The starting design is a 126-residue nanobody (VHH) modelled against a mostly helical surface of its target, region 4 of sigma-70 from Thomasclavelia. All structures and binding changes described here are computed, not measured.

Target sequence: MDYNERVQYLKSYRDKLDQLTYVDGQIMGIKAISYGPALGTRQSIEQLYAKKEAIFNEMEKIEHTIDTLKNIQERLVLKYAYIHLMQYDEIAKKMGFSERNVYRYRRNAINNLEI

Starting design: QVQLQESGGGLVQPGSSLRLSCAASGFTLSIFADHWVRQAPGKGPEWVSIIIGFDDDTNYATSVKGRFSISRDNPSKTLYLQMNSLRPEDSAVYYCARGLYYRGGPSPDLGNYDYRGQGTQVTVSS

Here is the predicted structure of the unmutated complex.
Amino acid sequence: MDYNERVQYLKSYRDKLDQLTYVDGQIMGIKAISYGPALGTRQSIEQLYAKKEAIFNEMEKIEHTIDTLKNIQERLVLKYAYIHLMQYDEIAKKMGFSERNVYRYRRNAINNLEI
Amino acid sequence: QVQLQESGGGLVQPGSSLRLSCAASGFTLSIFADHWVRQAPGKGPEWVSIIIGFDDDTNYATSVKGRFSISRDNPSKTLYLQMNSLRPEDSAVYYCARGLYYRGGPSPDLGNYDYRGQGTQVTVSS
Repeated sequence: MDYNERVQYLKSYRDKLDQLTYVDGQIMGIKAISYGPALGTRQSIEQLYAKKEAIFNEMEKIEHTIDTLKNIQERLVLKYAYIHLMQYDEIAKKMGFSERNVYRYRRNAINNLEI
Repeated sequence: QVQLQESGGGLVQPGSSLRLSCAASGFTLSIFADHWVRQAPGKGPEWVSIIIGFDDDTNYATSVKGRFSISRDNPSKTLYLQMNSLRPEDSAVYYCARGLYYRGGPSPDLGNYDYRGQGTQVTVSS
């Protein structure tokens, strides 16, 4: 995997969060307005819950990949940036680093990922 | 699939301590928050405590603050509620629940969480 492919892998965590939001909206909509046959509505809800579970499993794999990094600073920078979607000035303050140092740890972390 | 199971409830005297456990199976995400919610007979449900997986930040209902402590042991996938200085009004069924920390705050409604357990009974009787 090249550097950009690794970045896209990390960014996909946000895409999974967006998918969860959409799936939860579908579940809530069915529960709120369902007039259809209970059997048909129930099967559709069961499919949505299964999809939700699959999305959670994919997110866990991404978090695990980050957690295999041996350097704690590299792990924390990737978690803050790609899992918790913090701004780099917030990450810098939280870690006691300059923003330039945060970018250096991010770059090293991405190069060290084993996907 | 995540499954949650509470244990550690029982009958105790006022002023006693009790530790509840919530065993989790399945996957864990740092974006989860774990909660305790309690339901006393004839009363509405009450949110008790939260711990956020991201940084283990905690918060408590005012009725239990200073007496109860929530914690988590990540290797064993176990959530705890340490209950000290127990009072008769703490008698309830205690549930653990799990949801995404960025979507909704503490809630007494177990239906608002992605996962929940079956509950464990705590009875504080003089």

Residues are numbered sequentially along each chain, not by an antibody scheme. The binder's CDR1 lies against target Y13, F56, M59, E60 and E63, while CDR2 meets target Y80, H84 and K94. CDR3 reaches target L17, F56 and H84, along with the target's charged D24, K52 and E53. Each mutant is compared with the parent sequence, meaning the best design so far.

Problem: Binder D55, in CDR2, has no steady contact with the target. What does D55L do?

Solution: The mutation is predicted to be harmless, but brings no gain. Leucine finds no lasting partner either, which probably explains the indifference. The parent sequence stays as it is.

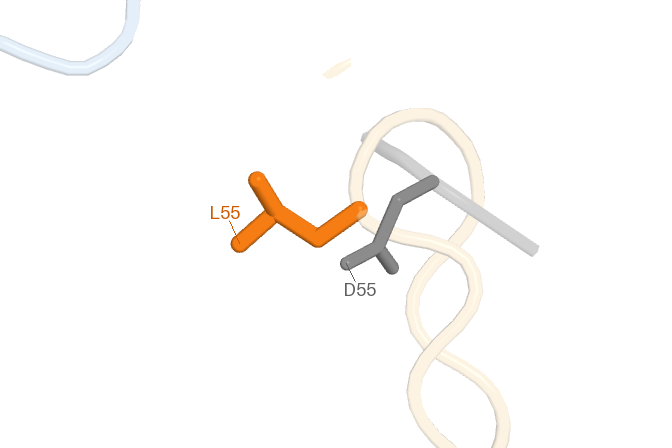
D55L, with the old side chain in gray and the new in orange; target residues, otherwise blue, are too distant to be drawn. Each close-up shows one of several predicted models, with close polar atoms joined by dashes; the text goes by what most predictions agree on, which may be fewer bonds.

Problem: Binder Y115, in CDR3, hydrogen-bonds to target E53 and rests against target F56. How does Y115M fare?

Solution: It is predicted to be harmless and is not carried forward. Methionine makes no steady contact, and binder Q1 leaves target E53, so these interactions seem to contribute little.

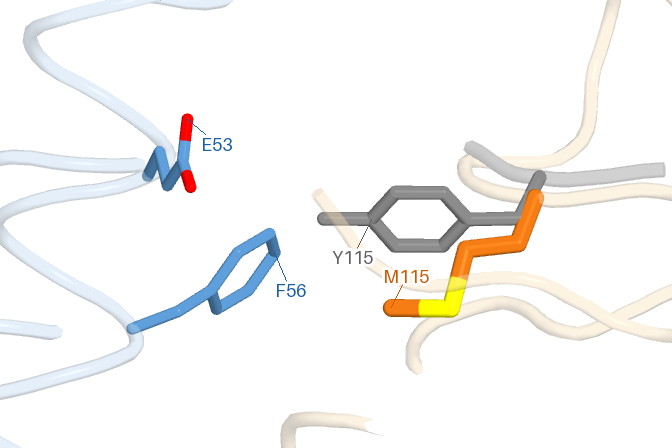
Y115M beside target E53 and F56.

Problem: Binder L29, in CDR1, sits among target F56, M59, E60 and E63. What follows from L29N?

Solution: This mutation is predicted to be very harmful, and the mutant cannot be placed reliably on the target. Asparagine is near leucine in size but polar, so it probably cannot replace the hydrophobic packing against target F56 and M59.

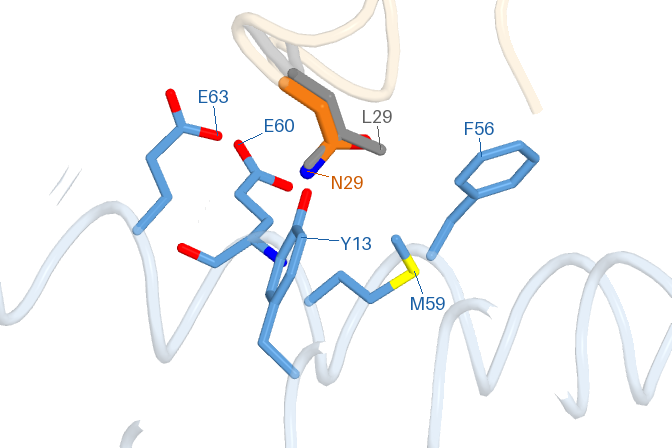
L29N with target Y13, F56, M59, E60 and E63.

Problem: Binder S30, in CDR1, hydrogen-bonds to target E63 and H84, and its backbone also bonds to that glutamate. What is the effect of S30N?

Solution: The change is predicted to be harmful. Asparagine keeps the bonds to target E63 but loses the one to target H84, while binder I31 gains contact with target M59. Serine's short hydroxyl may have the right reach to bridge its partners.

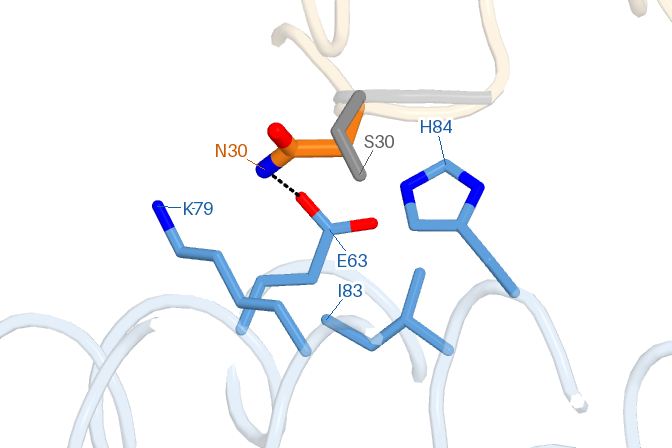
S30N among target E63, K79, I83 and H84.

Problem: Binder Y102, in CDR3, lies against target L17. What happens with Y102L?

Solution: Y102L is predicted to be helpful and enters the parent sequence. Leucine only grazes target L17, I83, H84 and L85. Binder D114 gains contact with target F56, while binder F27 leaves target E53 and binder F32 leaves target F56. A smaller nonpolar side chain may let the loop settle better, though the contacts do not clearly explain the gain.

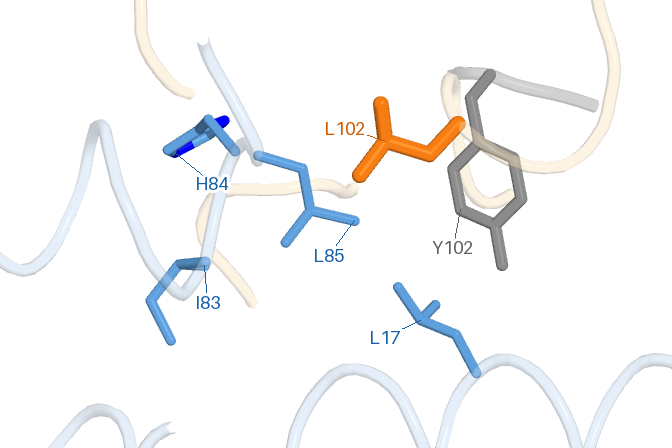
Y102L near target L17, I83, H84 and L85.

Problem: Binder L100, in CDR3, leans on target F56. How does L100W compare?

Solution: It is predicted to be harmful. Tryptophan keeps target F56 and adds target L17, L20, T21 and D24, but binder I31 loses target I83 and H84, and binder F54 loses target K79. The ring appears to gain local contact at the expense of fit elsewhere.

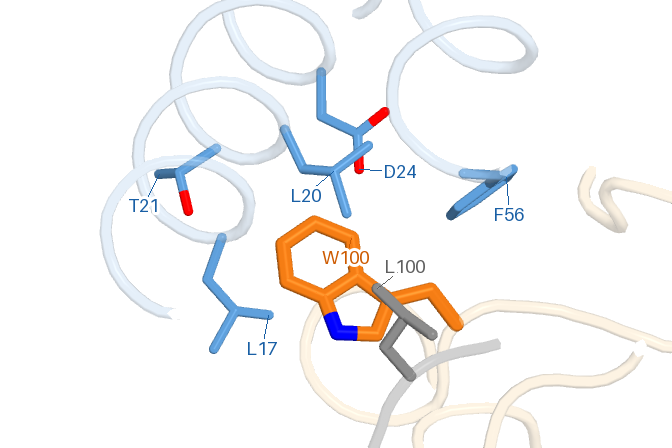
L100W with target L17, L20, T21, D24 and F56.

Problem: Binder L29 contacts target F56, M59, E60 and E63. What does an aromatic side chain do here, in L29Y?

Solution: The mutation is predicted to be very harmful, leaving no dependable model of the complex. Tyrosine's long, rigid side chain probably does not fit the space that leucine occupies.

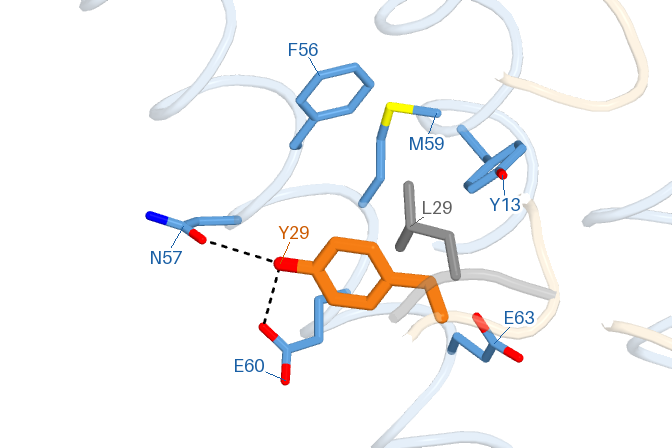
L29Y with target Y13, F56, N57, M59, E60 and E63.

Problem: In the current parent sequence, binder T28 of CDR1 only brushes target E60. What comes of T28S?

Solution: Serine here is predicted to be harmful, even though its backbone hydrogen-bonds to target E60. Binder F27 and F32 regain target E53 and F56, respectively, and binder R103 approaches the likewise positive target K52. That repulsion may contribute, but the contacts offer no clear explanation.

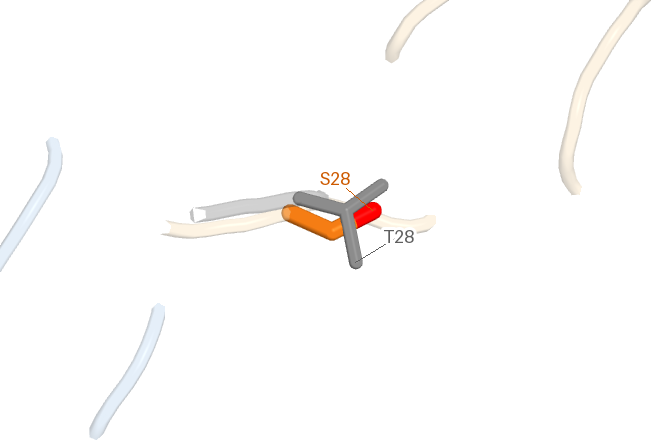
T28S, with no target residue near enough to be drawn.

Problem: Binder D114, in CDR3, forms a salt bridge with target K52, touches target F56 and lies near the negative target D24. What does D114Y do?

Solution: It is predicted to be very harmful. Tyrosine hydrogen-bonds to target D24 and lies against target K52 and F56, but the salt bridge is gone. Binder R103 also loses target L20 and D24, and binder I31 loses target H84. Pairing with the lysine seems to matter more than relieving repulsion between the aspartates.

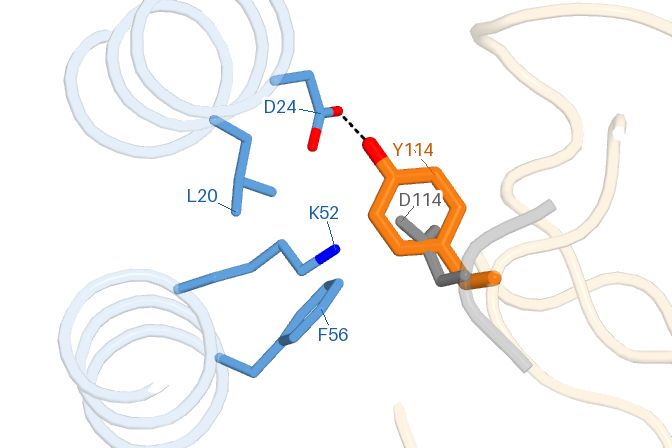
D114Y beside target L20, D24, K52 and F56.

Problem: With Y102L in the parent sequence, binder D55 forms a salt bridge with target K94. How does D55L fare in this setting?

Solution: This time the mutation is predicted to be helpful, and it is kept. Leucine trades the salt bridge for contact with target Y80, and binder F54 gains target L76. A broader hydrophobic patch probably outweighs the lost charge pair. The earlier neutral result suggests that this benefit depends on how the rest of the binder sits.

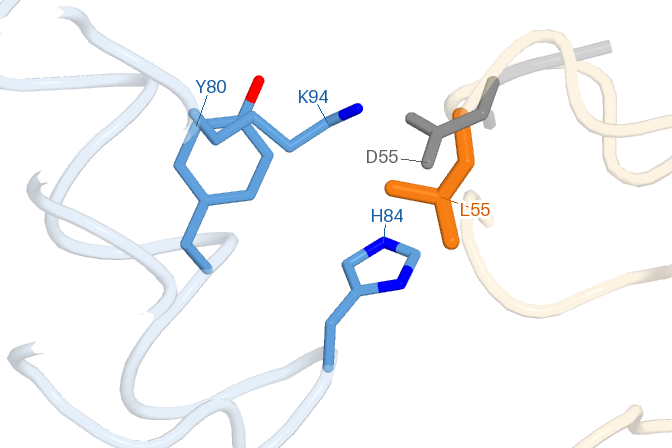
D55L with target Y80, H84 and K94.

Problem: Binder S30 still links target E63 and H84 through hydrogen bonds. What is the effect of S30I?

Solution: Isoleucine is predicted to be very harmful. It keeps the backbone bond and presses against target E63, K79 and I83, but its side chain cannot hydrogen-bond. Binder Y101 also loses target H84, and binder I31 loses target Y13. As with S30N, disrupted bonding to the histidine is a likely cause, and here the disruption is wider.

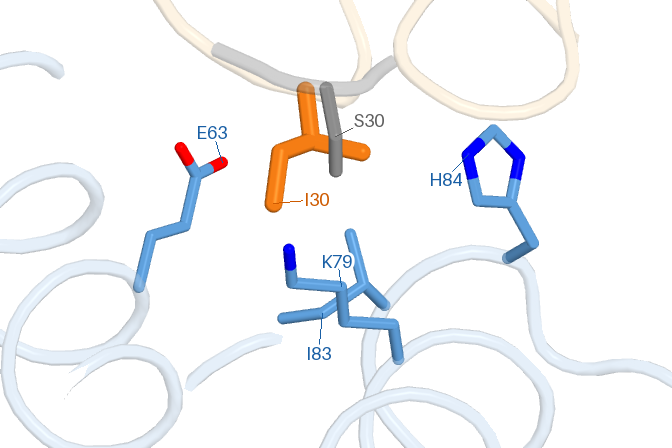
S30I among target E63, K79, I83 and H84.

Problem: Binder F54, in CDR2, lies across target L76, K79, Y80 and H84. What happens with F54I?

Solution: The swap is predicted to be very harmful. Isoleucine keeps the other partners but misses target L76. Among several shifts elsewhere, binder L102 loses target H84, and binder R103 loses target L17 and T21. This patch probably needs the reach and flat face of the ring, beyond mere hydrophobicity.

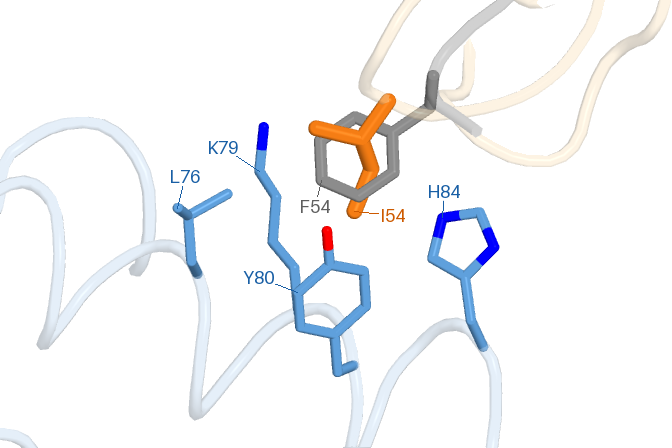
F54I with target L76, K79, Y80 and H84.

Problem: Binder L29 is surrounded by target F56, M59, E60 and E63. What follows from L29D?

Solution: L29D is predicted to be very harmful, and no trustworthy binding arrangement emerges. Aspartate would remove hydrophobic surface and put a negative charge beside the target's glutamates, both plausible reasons.

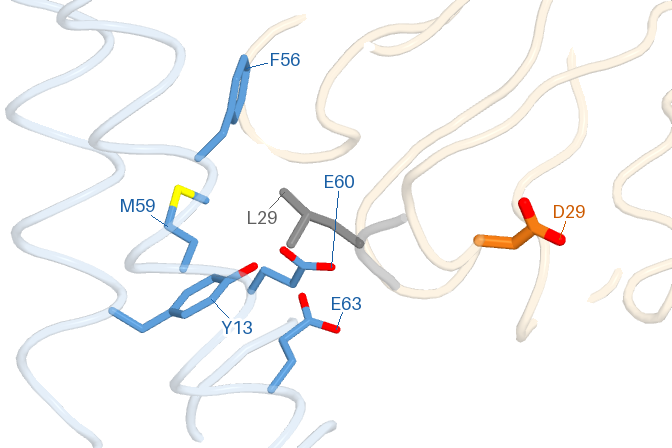
L29D laid onto the earlier design's pose, with target Y13, F56, M59, E60 and E63.

Problem: The same binder leucine touches target F56, M59, E60 and E63. How does L29F compare?

Solution: Phenylalanine, too, is predicted to be very harmful. It keeps all those partners, and binder F27 adds target N57, so the contacts alone do not explain the result. Together, the mutants at this position suggest that leucine's shape matters as well as its nonpolar character.

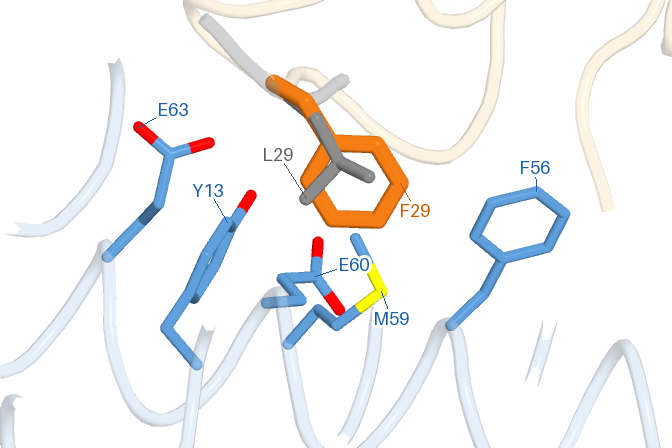
L29F with target Y13, F56, M59, E60 and E63.

Problem: Binder D114 pairs with target K52 and touches target F56, close to target D24. What does reversing its charge with D114R do?

Solution: The reversal is predicted to be very harmful. Arginine sits near the positive target K52 and forms no salt bridge with target D24. Other contacts rearrange, with binder L100 losing target F56. Both replacements of this aspartate remove the lysine pairing, which is probably their shared cost.

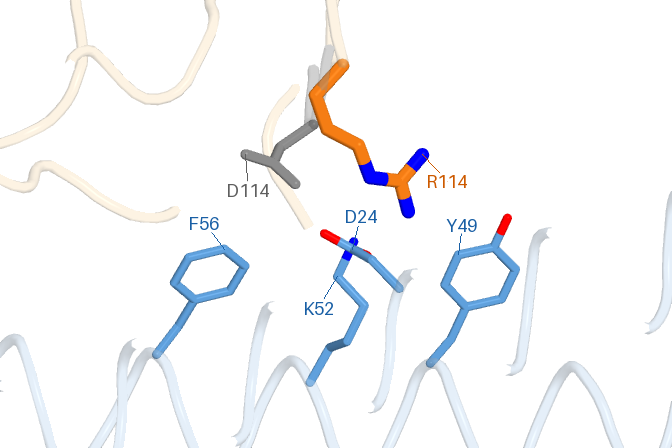
D114R near target D24, Y49, K52 and F56.

Problem: Binder L100 rests on target F56. What comes of L100F?

Solution: This mutation is predicted to be very harmful. Phenylalanine contacts target L20 instead of target F56. Binder S30 loses its bond to target H84, and binder I31 loses target I83 and H84. Both aromatic replacements seem to unsettle CDR1. The larger tryptophan may cost less because it keeps hold of target F56.

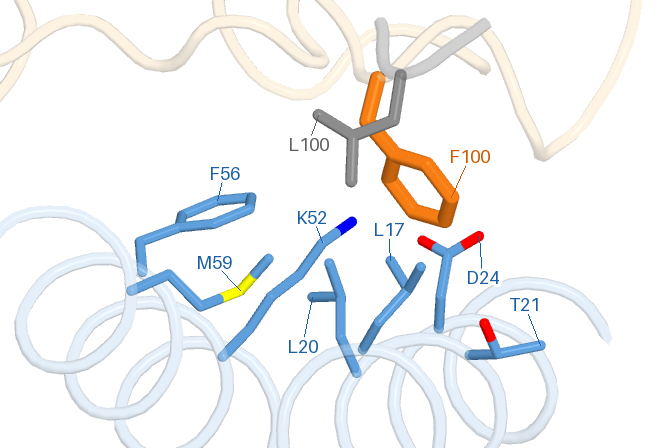
L100F with target L17, L20, T21, D24, K52, F56 and M59.

Problem: Binder R103, in CDR3, lies along target L17 and L20, hydrogen-bonds to target T21 and forms a salt bridge with target D24. What happens with R103L?

Solution: The mutation is predicted to be helpful and joins the parent sequence. Leucine gives up the polar interactions but stays against target L17 and L20. Hydrophobic contact was probably the useful part of arginine's role, and leucine supplies it without the cost of confining a long, charged side chain.

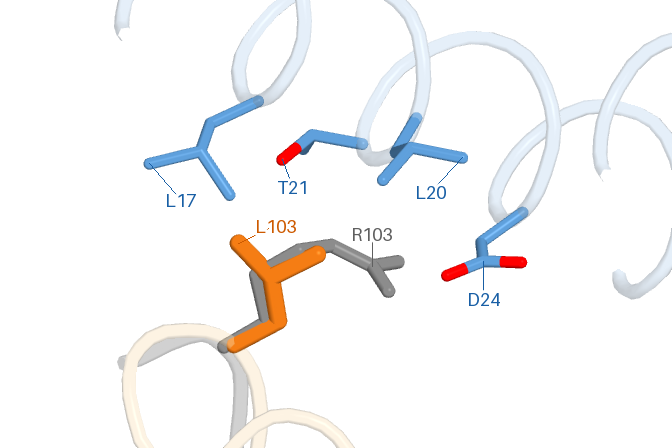
R103L beside target L17, L20, T21 and D24.

The best design overall carries D55L, Y102L and R103L. It is predicted to bind far better than the starting design, and its interface is modelled with confidence.

Final design: QVQLQESGGGLVQPGSSLRLSCAASGFTLSIFADHWVRQAPGKGPEWVSIIIGFLDDTNYATSVKGRFSISRDNPSKTLYLQMNSLRPEDSAVYYCARGLYLLGGPSPDLGNYDYRGQGTQVTVSS

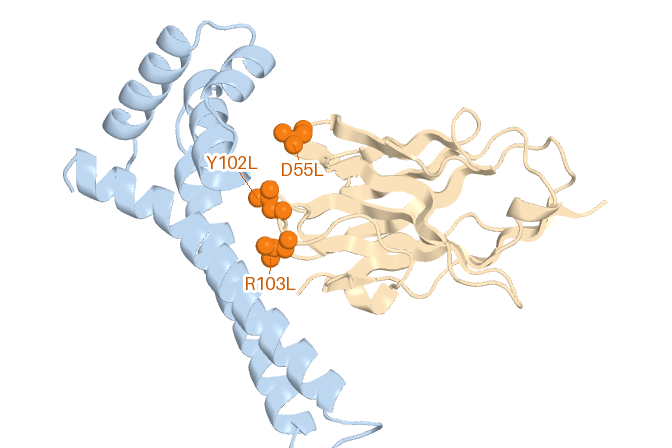
The whole final complex, with the target in pale blue, the binder in pale orange and the side chains changed by D55L, Y102L and R103L as orange spheres.

Against this target, the predictions favor closely fitted hydrophobic side chains held in place by a few specific polar interactions. In CDR1, they favor binder L29 against target F56 and M59, and the small hydroxyl of binder S30 between target E63 and H84. In CDR2, they favor the aromatic binder F54 across the patch around target L76 and Y80, with leucine beside it at binder position 55 once Y102L is present. In CDR3, they favor binder L100 on target F56, a negative charge at binder position 114 facing target K52, and leucines at binder positions 102 and 103, the first by target H84 and L85 and the second on target L17 and L20. Binder Y115 appears less critical, since methionine is tolerated.

The predictions argue against polar, charged or aromatic replacements for binder L29, larger side chains at binder S30, aromatic rings at binder L100, and loss of the binder's F54 ring or D114 charge. They also prefer threonine to serine at binder position 28. Extra contacts are not enough to improve predicted binding, particularly when they come with a looser hold around target H84.